# Study questions on a nanobody against a BolA family transcriptional regulator

The target is a BolA family transcriptional regulator from Pseudomonadota, possibly one domain of the full protein.

Target sequence: MSTPVIADMRSALESALAPRSLEIIDDSARHVGHTGARGGGHFRVTLVAEAFRGRSQLERHRLVYAALAPLMSGAVHAVNIIARAPDESV

Starting nanobody, the first baseline, with residues numbered sequentially along the chain: QVQLQESGGGLVQAGGSLRLSCAASGSIFSIYDMGWYRQAPGKEREFVAGINIFGITDYADSVKGRFTISRDNDTVYLQMNSLKPEDTAVYYCAAGPWYGSRDEEYYDYWGQGTQVTVSS

The structures and the effects described here are all computed by a model; they are likely, but no experiment has verified them.

1. In CDR3 of the starting design, what happens when S becomes A at position 101, trading a small polar side chain for a small nonpolar one? The predicted effect is negative: the candidate ranks worse, and the starting design remains the baseline. Before the mutation, S101 only grazes target residues H42, H77 and A78. With A101, the model no longer settles on a dependable placement of the nanobody, so there are no new contacts to compare. Contacts this light do not explain why losing one hydroxyl group should matter.

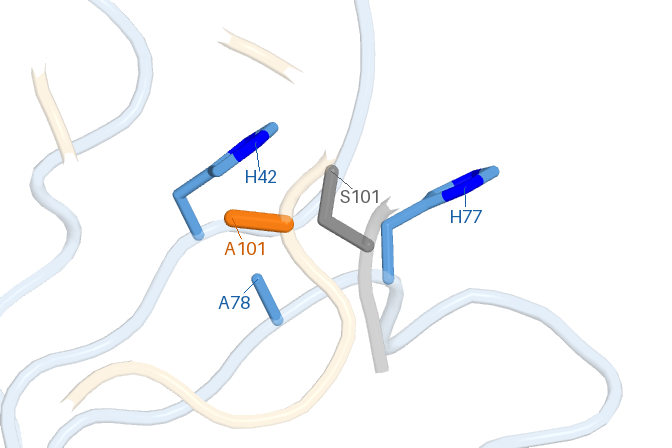
Close-up of S to A at position 101, with the old side chain in gray, the new one in orange and target residues H42, H77 and A78 in blue. In every panel, a dashed line is a polar contact in that particular model; the text counts only contacts that most of the models share.

2. What is the effect of mutating D to Q at position 33 in CDR1, which removes a negative charge but keeps a polar side chain? This candidate ranks better and becomes the new baseline. Neither D33 nor Q33 holds a steady contact with the target, so any benefit is indirect. Elsewhere, the nanobody's F54 now packs against target H61, I56 reaches target Y65, and the side chain of Y106 hydrogen-bonds to the backbone of target D27. In exchange, I31 loses target L58, while I53 loses target H61 and its backbone hydrogen bond to target R62. With gains and losses this mixed, the contacts do not settle the cause.

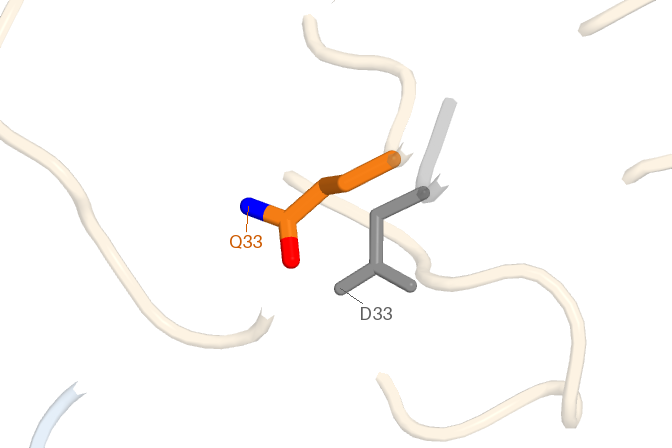
Close-up of D to Q at position 33, where no target residue is close enough to be drawn.

3. Suppose G becomes L at position 100 in CDR3, putting a bulky hydrophobic side chain where there was none. How does the candidate fare? It ranks far worse, and the baseline keeps its glycine. G100 lies close to target H77 and A78 but touches them only lightly. Once leucine is there, the model finds no reliable arrangement of the complex. A likely reason is size: the added bulk may not fit in a spot that glycine leaves open.

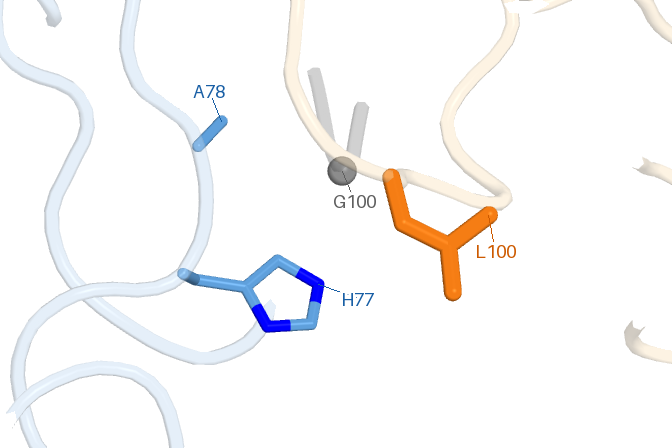
Close-up of G to L at position 100, with target residues H77 and A78.

4. Position 53 in CDR2 holds a hydrophobic isoleucine. What if I becomes G there, stripping the side chain away? The mutation is expected to reduce affinity, so it is not carried forward. In the baseline, I53 packs against target L58, a nonpolar partner on a helix. Glycine has no side chain to offer L58, and the predicted placement of the nanobody is no longer trustworthy. The loss of this hydrophobic contact probably contributes.

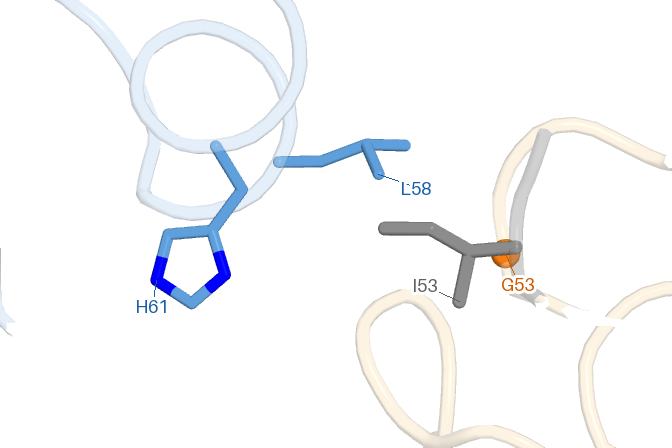
Close-up of I to G at position 53, with target residues L58 and H61.

5. Returning to position 101 in CDR3, now on the baseline that carries Q33, what does changing S to I do? The candidate ranks far worse, and S101 stays. On this baseline, the serine hydrogen-bonds to target H42 and packs against it. Isoleucine's side chain cannot make that hydrogen bond, and it is also much larger; the model gives no dependable pose with it in place. The extra bulk is a plausible cause, since this part of CDR3 lies close to the target.

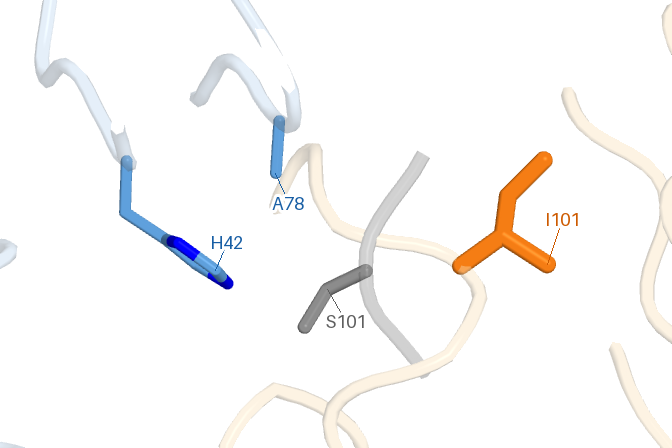
Close-up of S to I at position 101, laid onto the earlier design's pose, with target residues H42 and A78.

6. The same position can also take a smaller residue: on this Q33 baseline, what does S to A at position 101 do? Here the predicted effect is positive, and the candidate becomes the new baseline. S101 gives up its hydrogen bond and its packing against target H42, while A101 only brushes target A78. The hydrogen bond therefore does not seem essential in the model. A small nonpolar side chain may simply suit this spot, although the same mutation ranked worse on the starting design, before D33 became Q. The contacts do not explain that reversal, which shows that a mutation's predicted effect can depend on the rest of the design.

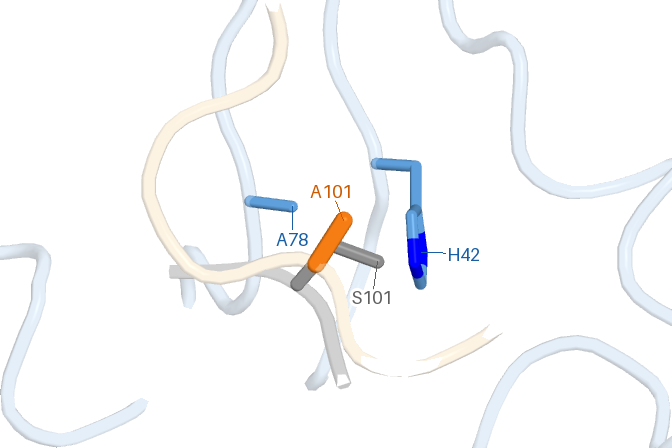
Close-up of S to A at position 101 on the baseline with Q33, with target residues H42 and A78.

7. What follows from changing F to T at position 54 in CDR2, replacing a large aromatic ring with a small, partly polar side chain? The candidate ranks worse, so the phenylalanine is kept. F54 packs against three target residues on one helix, H61, R62 and Y65; T54 keeps only Y65. Nearby, I53 picks up target H61 and R62, and E105 packs against target H34, but D103 loses a hydrogen bond to target H31. The gains evidently do not compensate, probably because threonine is too small to cover the surface the ring covered.

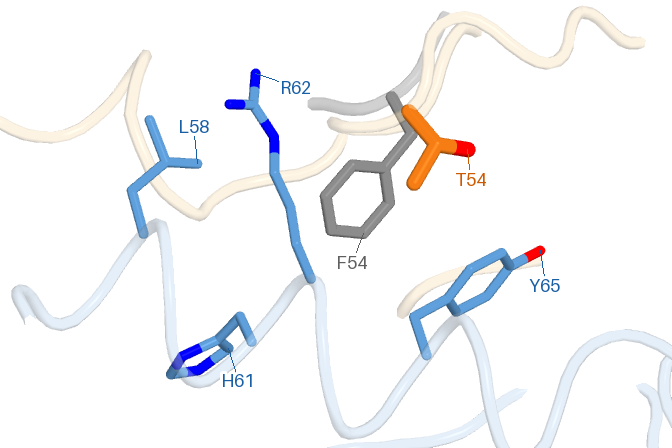
Close-up of F to T at position 54, with target residues L58, H61, R62 and Y65.

8. Near the end of CDR3, how does the design respond when Y becomes K at position 106, an aromatic ring giving way to a flexible, positively charged chain? It responds badly: the candidate ranks far worse and is set aside. Y106 packs against target R30 and H42. With K106, the model loses any dependable placement of the nanobody. Lysine lacks the aromatic ring, and its positive charge would probably be unwelcome beside the arginine.

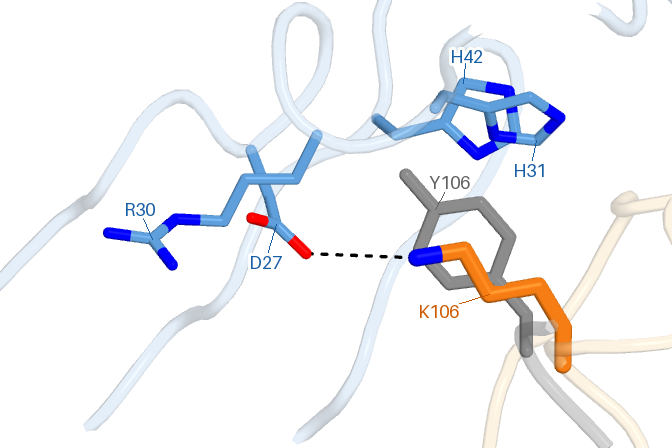
Close-up of Y to K at position 106, with target residues D27, R30, H31 and H42.

9. What if W becomes N at position 98 in CDR3, a very large aromatic side chain replaced by a small polar one? The predicted effect is strongly negative, and W98 remains in the baseline. This tryptophan packs against seven target residues: D27, H42, F43, R44, A78, V79 and N80. With asparagine, no trustworthy pose remains. Asparagine is probably too small and too polar to replace such a broad aromatic contact.

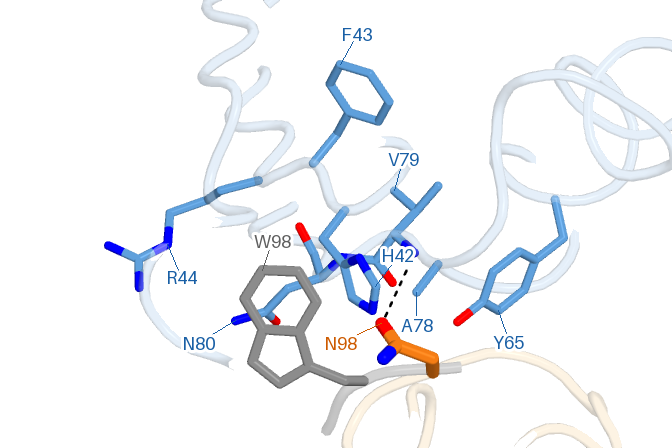
Close-up of W to N at position 98, with target residues H42, F43, R44, Y65, A78, V79 and N80.

10. Position 54 in CDR2 comes up again, this time with F changed to L, which stays hydrophobic but loses the ring. Does that serve? The candidate ranks far worse, and F54 is retained. As with threonine, the new side chain keeps target Y65 but gives up H61 and R62, although I53 gains contact with target H61. Hydrophobic character alone does not seem to be enough here; the breadth of an aromatic ring probably matters. Why leucine should rank so low is not clear from the contacts.

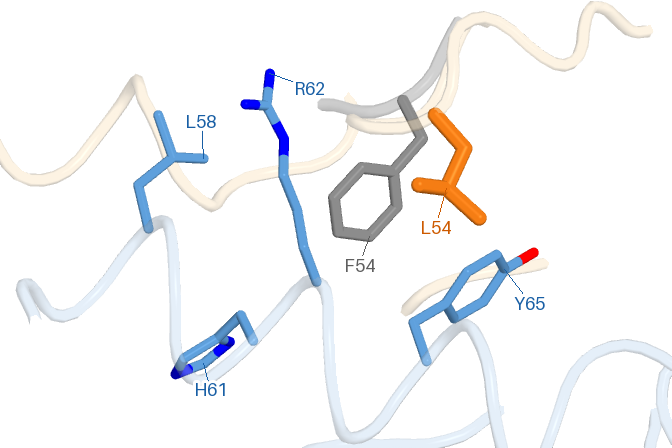
Close-up of F to L at position 54, with target residues L58, H61, R62 and Y65.

11. At position 53 in CDR2, what does a modest trim from I to V do? This candidate ranks better and becomes the new baseline. V53 still packs against target L58, just as I53 does, and the neighboring F54 now reaches L58 as well. Valine is still hydrophobic but slightly smaller, which may let the phenylalanine share that leucine. Together with the glycine result, this suggests that the position needs a nonpolar side chain, though not necessarily a large one.

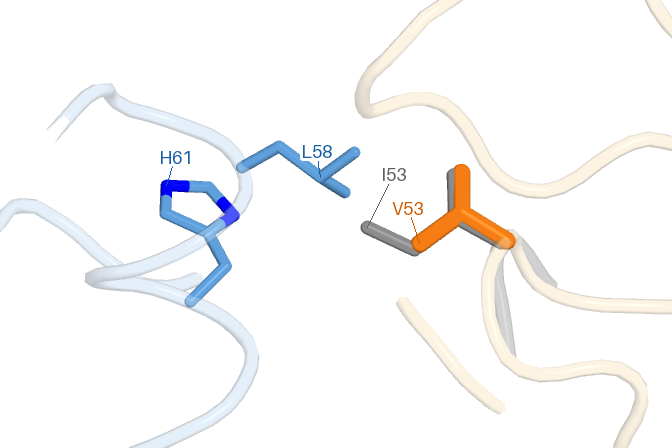
Close-up of I to V at position 53, with target residues L58 and H61.

12. What does I to T at position 28 in CDR1 do, exchanging a hydrophobic side chain for a more polar one? The predicted effect is neutral: the candidate ranks about the same, and the baseline keeps I28. Neither residue has a steady contact with the target. The one recorded change is elsewhere, where the nanobody's I56 stops packing against target Y65. That contact appears to contribute little, and a position away from the interface would be expected to tolerate such a swap.

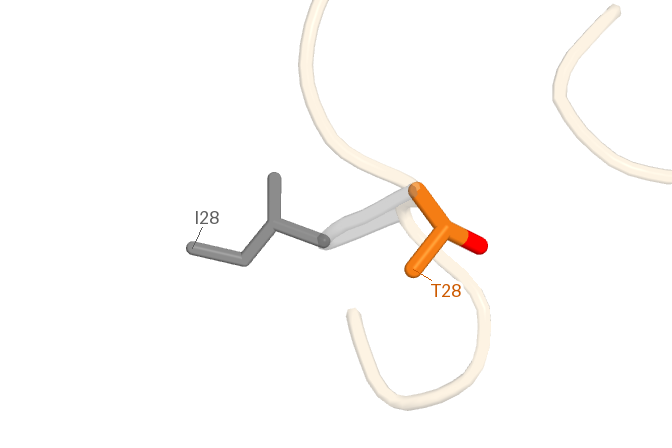
Close-up of I to T at position 28, where no target residue is close enough to be drawn.

13. In CDR3, beside the tryptophan, what happens when Y becomes K at position 99, swapping an aromatic ring for a charged chain? The mutation is expected to reduce affinity greatly, and Y99 stays. The tyrosine hydrogen-bonds to target H61, packs against target H61, Y65, V79 and I81, and shares a backbone-to-backbone hydrogen bond with V79. With lysine, the model reaches no confident arrangement. A charged chain is probably a poor substitute for a ring among neighbors that include nonpolar V79 and I81.

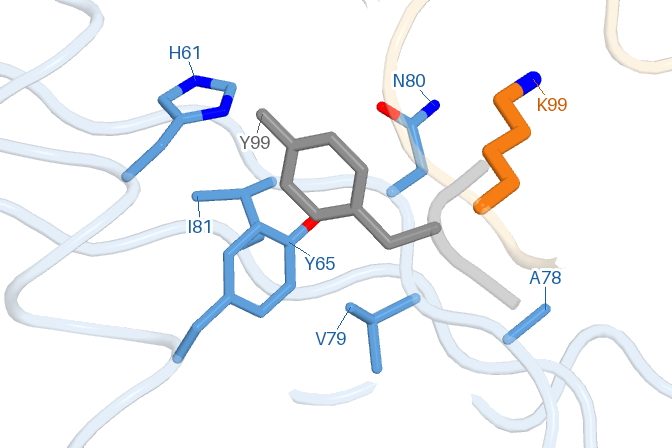
Close-up of Y to K at position 99, with target residues H61, Y65, A78, V79, N80 and I81.

14. Mutating E to S at position 105 in CDR3 removes a negative charge near positively charged target residues. What is the result? The candidate ranks about the same as the baseline, which is left unchanged. E105 makes only slight contact with target R30 and H31, while the backbone of S105 forms a hydrogen bond to R30. Because the glutamate was doing little in this pose, its charge probably had little to contribute.

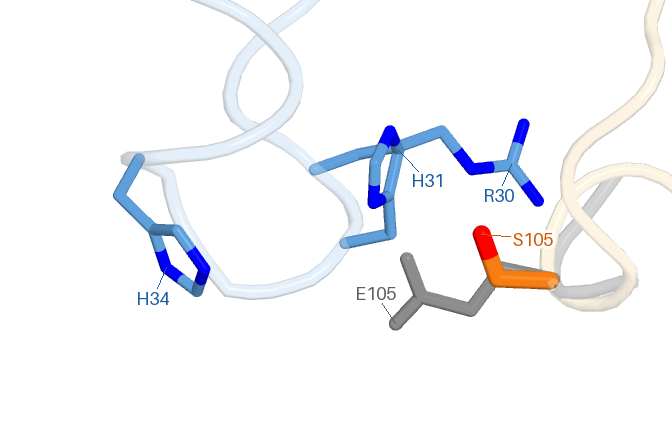
Close-up of E to S at position 105, with target residues R30, H31 and H34.

15. What does N to A at position 52 in CDR2 do, removing a side chain that can form hydrogen bonds? The candidate ranks worse, so N52 is kept. The asparagine hydrogen-bonds to target Y65, whereas A52 has no steady contact with the target. E105 gains packing against target H31, but this does not make up the difference. The lost hydrogen bond is the likeliest reason, since alanine's side chain cannot form one.

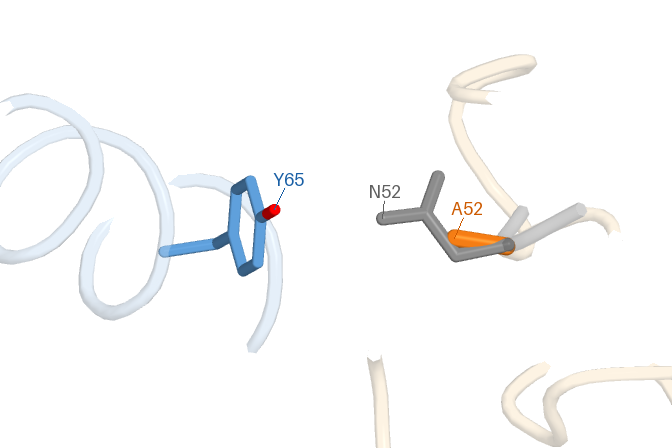
Close-up of N to A at position 52, with target residue Y65.

16. Finally, what does F to S at position 29 in CDR1 do, putting a small polar residue in place of an aromatic one? The predicted effect is positive, and the candidate replaces the baseline. Position 29 has no steady target contact with either residue, so the effect must be indirect. In the same loop, Y32 begins to pack against target H61, while I31 lets go of target Q57, L58 and H61. The loop seems to meet the target differently, but the contacts do not show why that should be better.

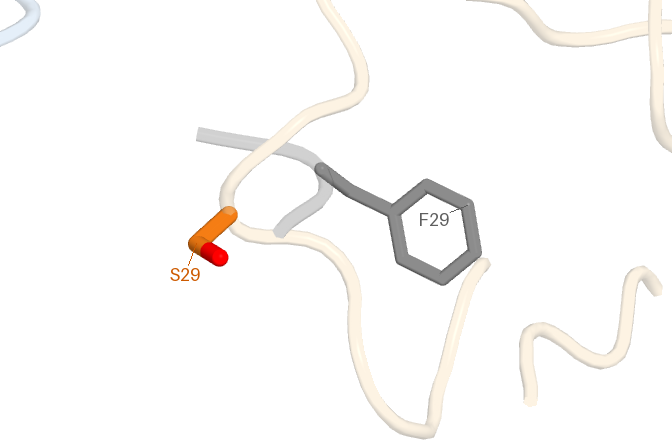
Close-up of F to S at position 29, where no target residue is close enough to be drawn.

The overall best design is therefore the last baseline, which carries Q33, A101, V53 and S29. It ranks far better than the starting design, and its predicted interface is confident.

Best design: QVQLQESGGGLVQAGGSLRLSCAASGSISSIYQMGWYRQAPGKEREFVAGINVFGITDYADSVKGRFTISRDNDTVYLQMNSLKPEDTAVYYCAAGPWYGARDEEYYDYWGQGTQVTVSS

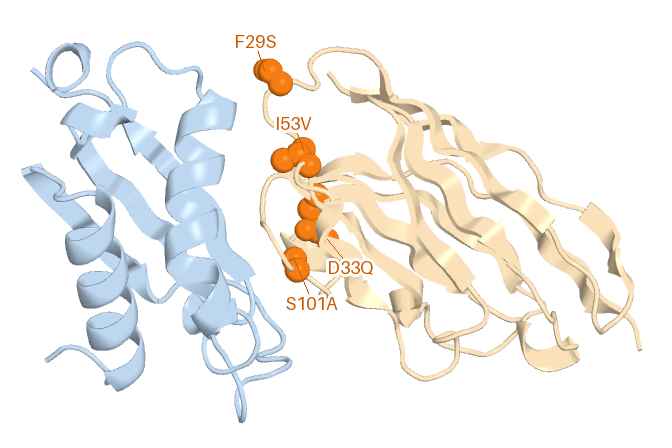
The whole final complex, with the target in pale blue, the nanobody in pale orange and the side chains that differ from the start shown as orange spheres.

What does this target want from a binder? The predictions favor aromatic side chains at the center of the interface. W98 covers a broad patch that includes target H42, F43 and V79, Y99 sits against H61, Y65, V79 and I81, and Y106 packs against H31 and H42. Replacing W98 with asparagine, or either tyrosine with lysine, ranks far worse, so small polar or positively charged residues are best avoided there. In CDR2, position 54 favors phenylalanine over both threonine and leucine, position 53 favors a modest hydrophobic residue facing L58, with valine ahead of isoleucine and glycine worse, and position 52 favors an asparagine that can hydrogen-bond to Y65.

Bulk is a risk where CDR3 lies close to the target: leucine at 100 and isoleucine at 101 both rank far worse. Alanine at 101 is favored only once Q33 is present. Position 105 tolerates serine, and position 28 tolerates threonine. The gains from Q33 and S29 come without direct contact, so they are better read as results for this design than as general rules about the target.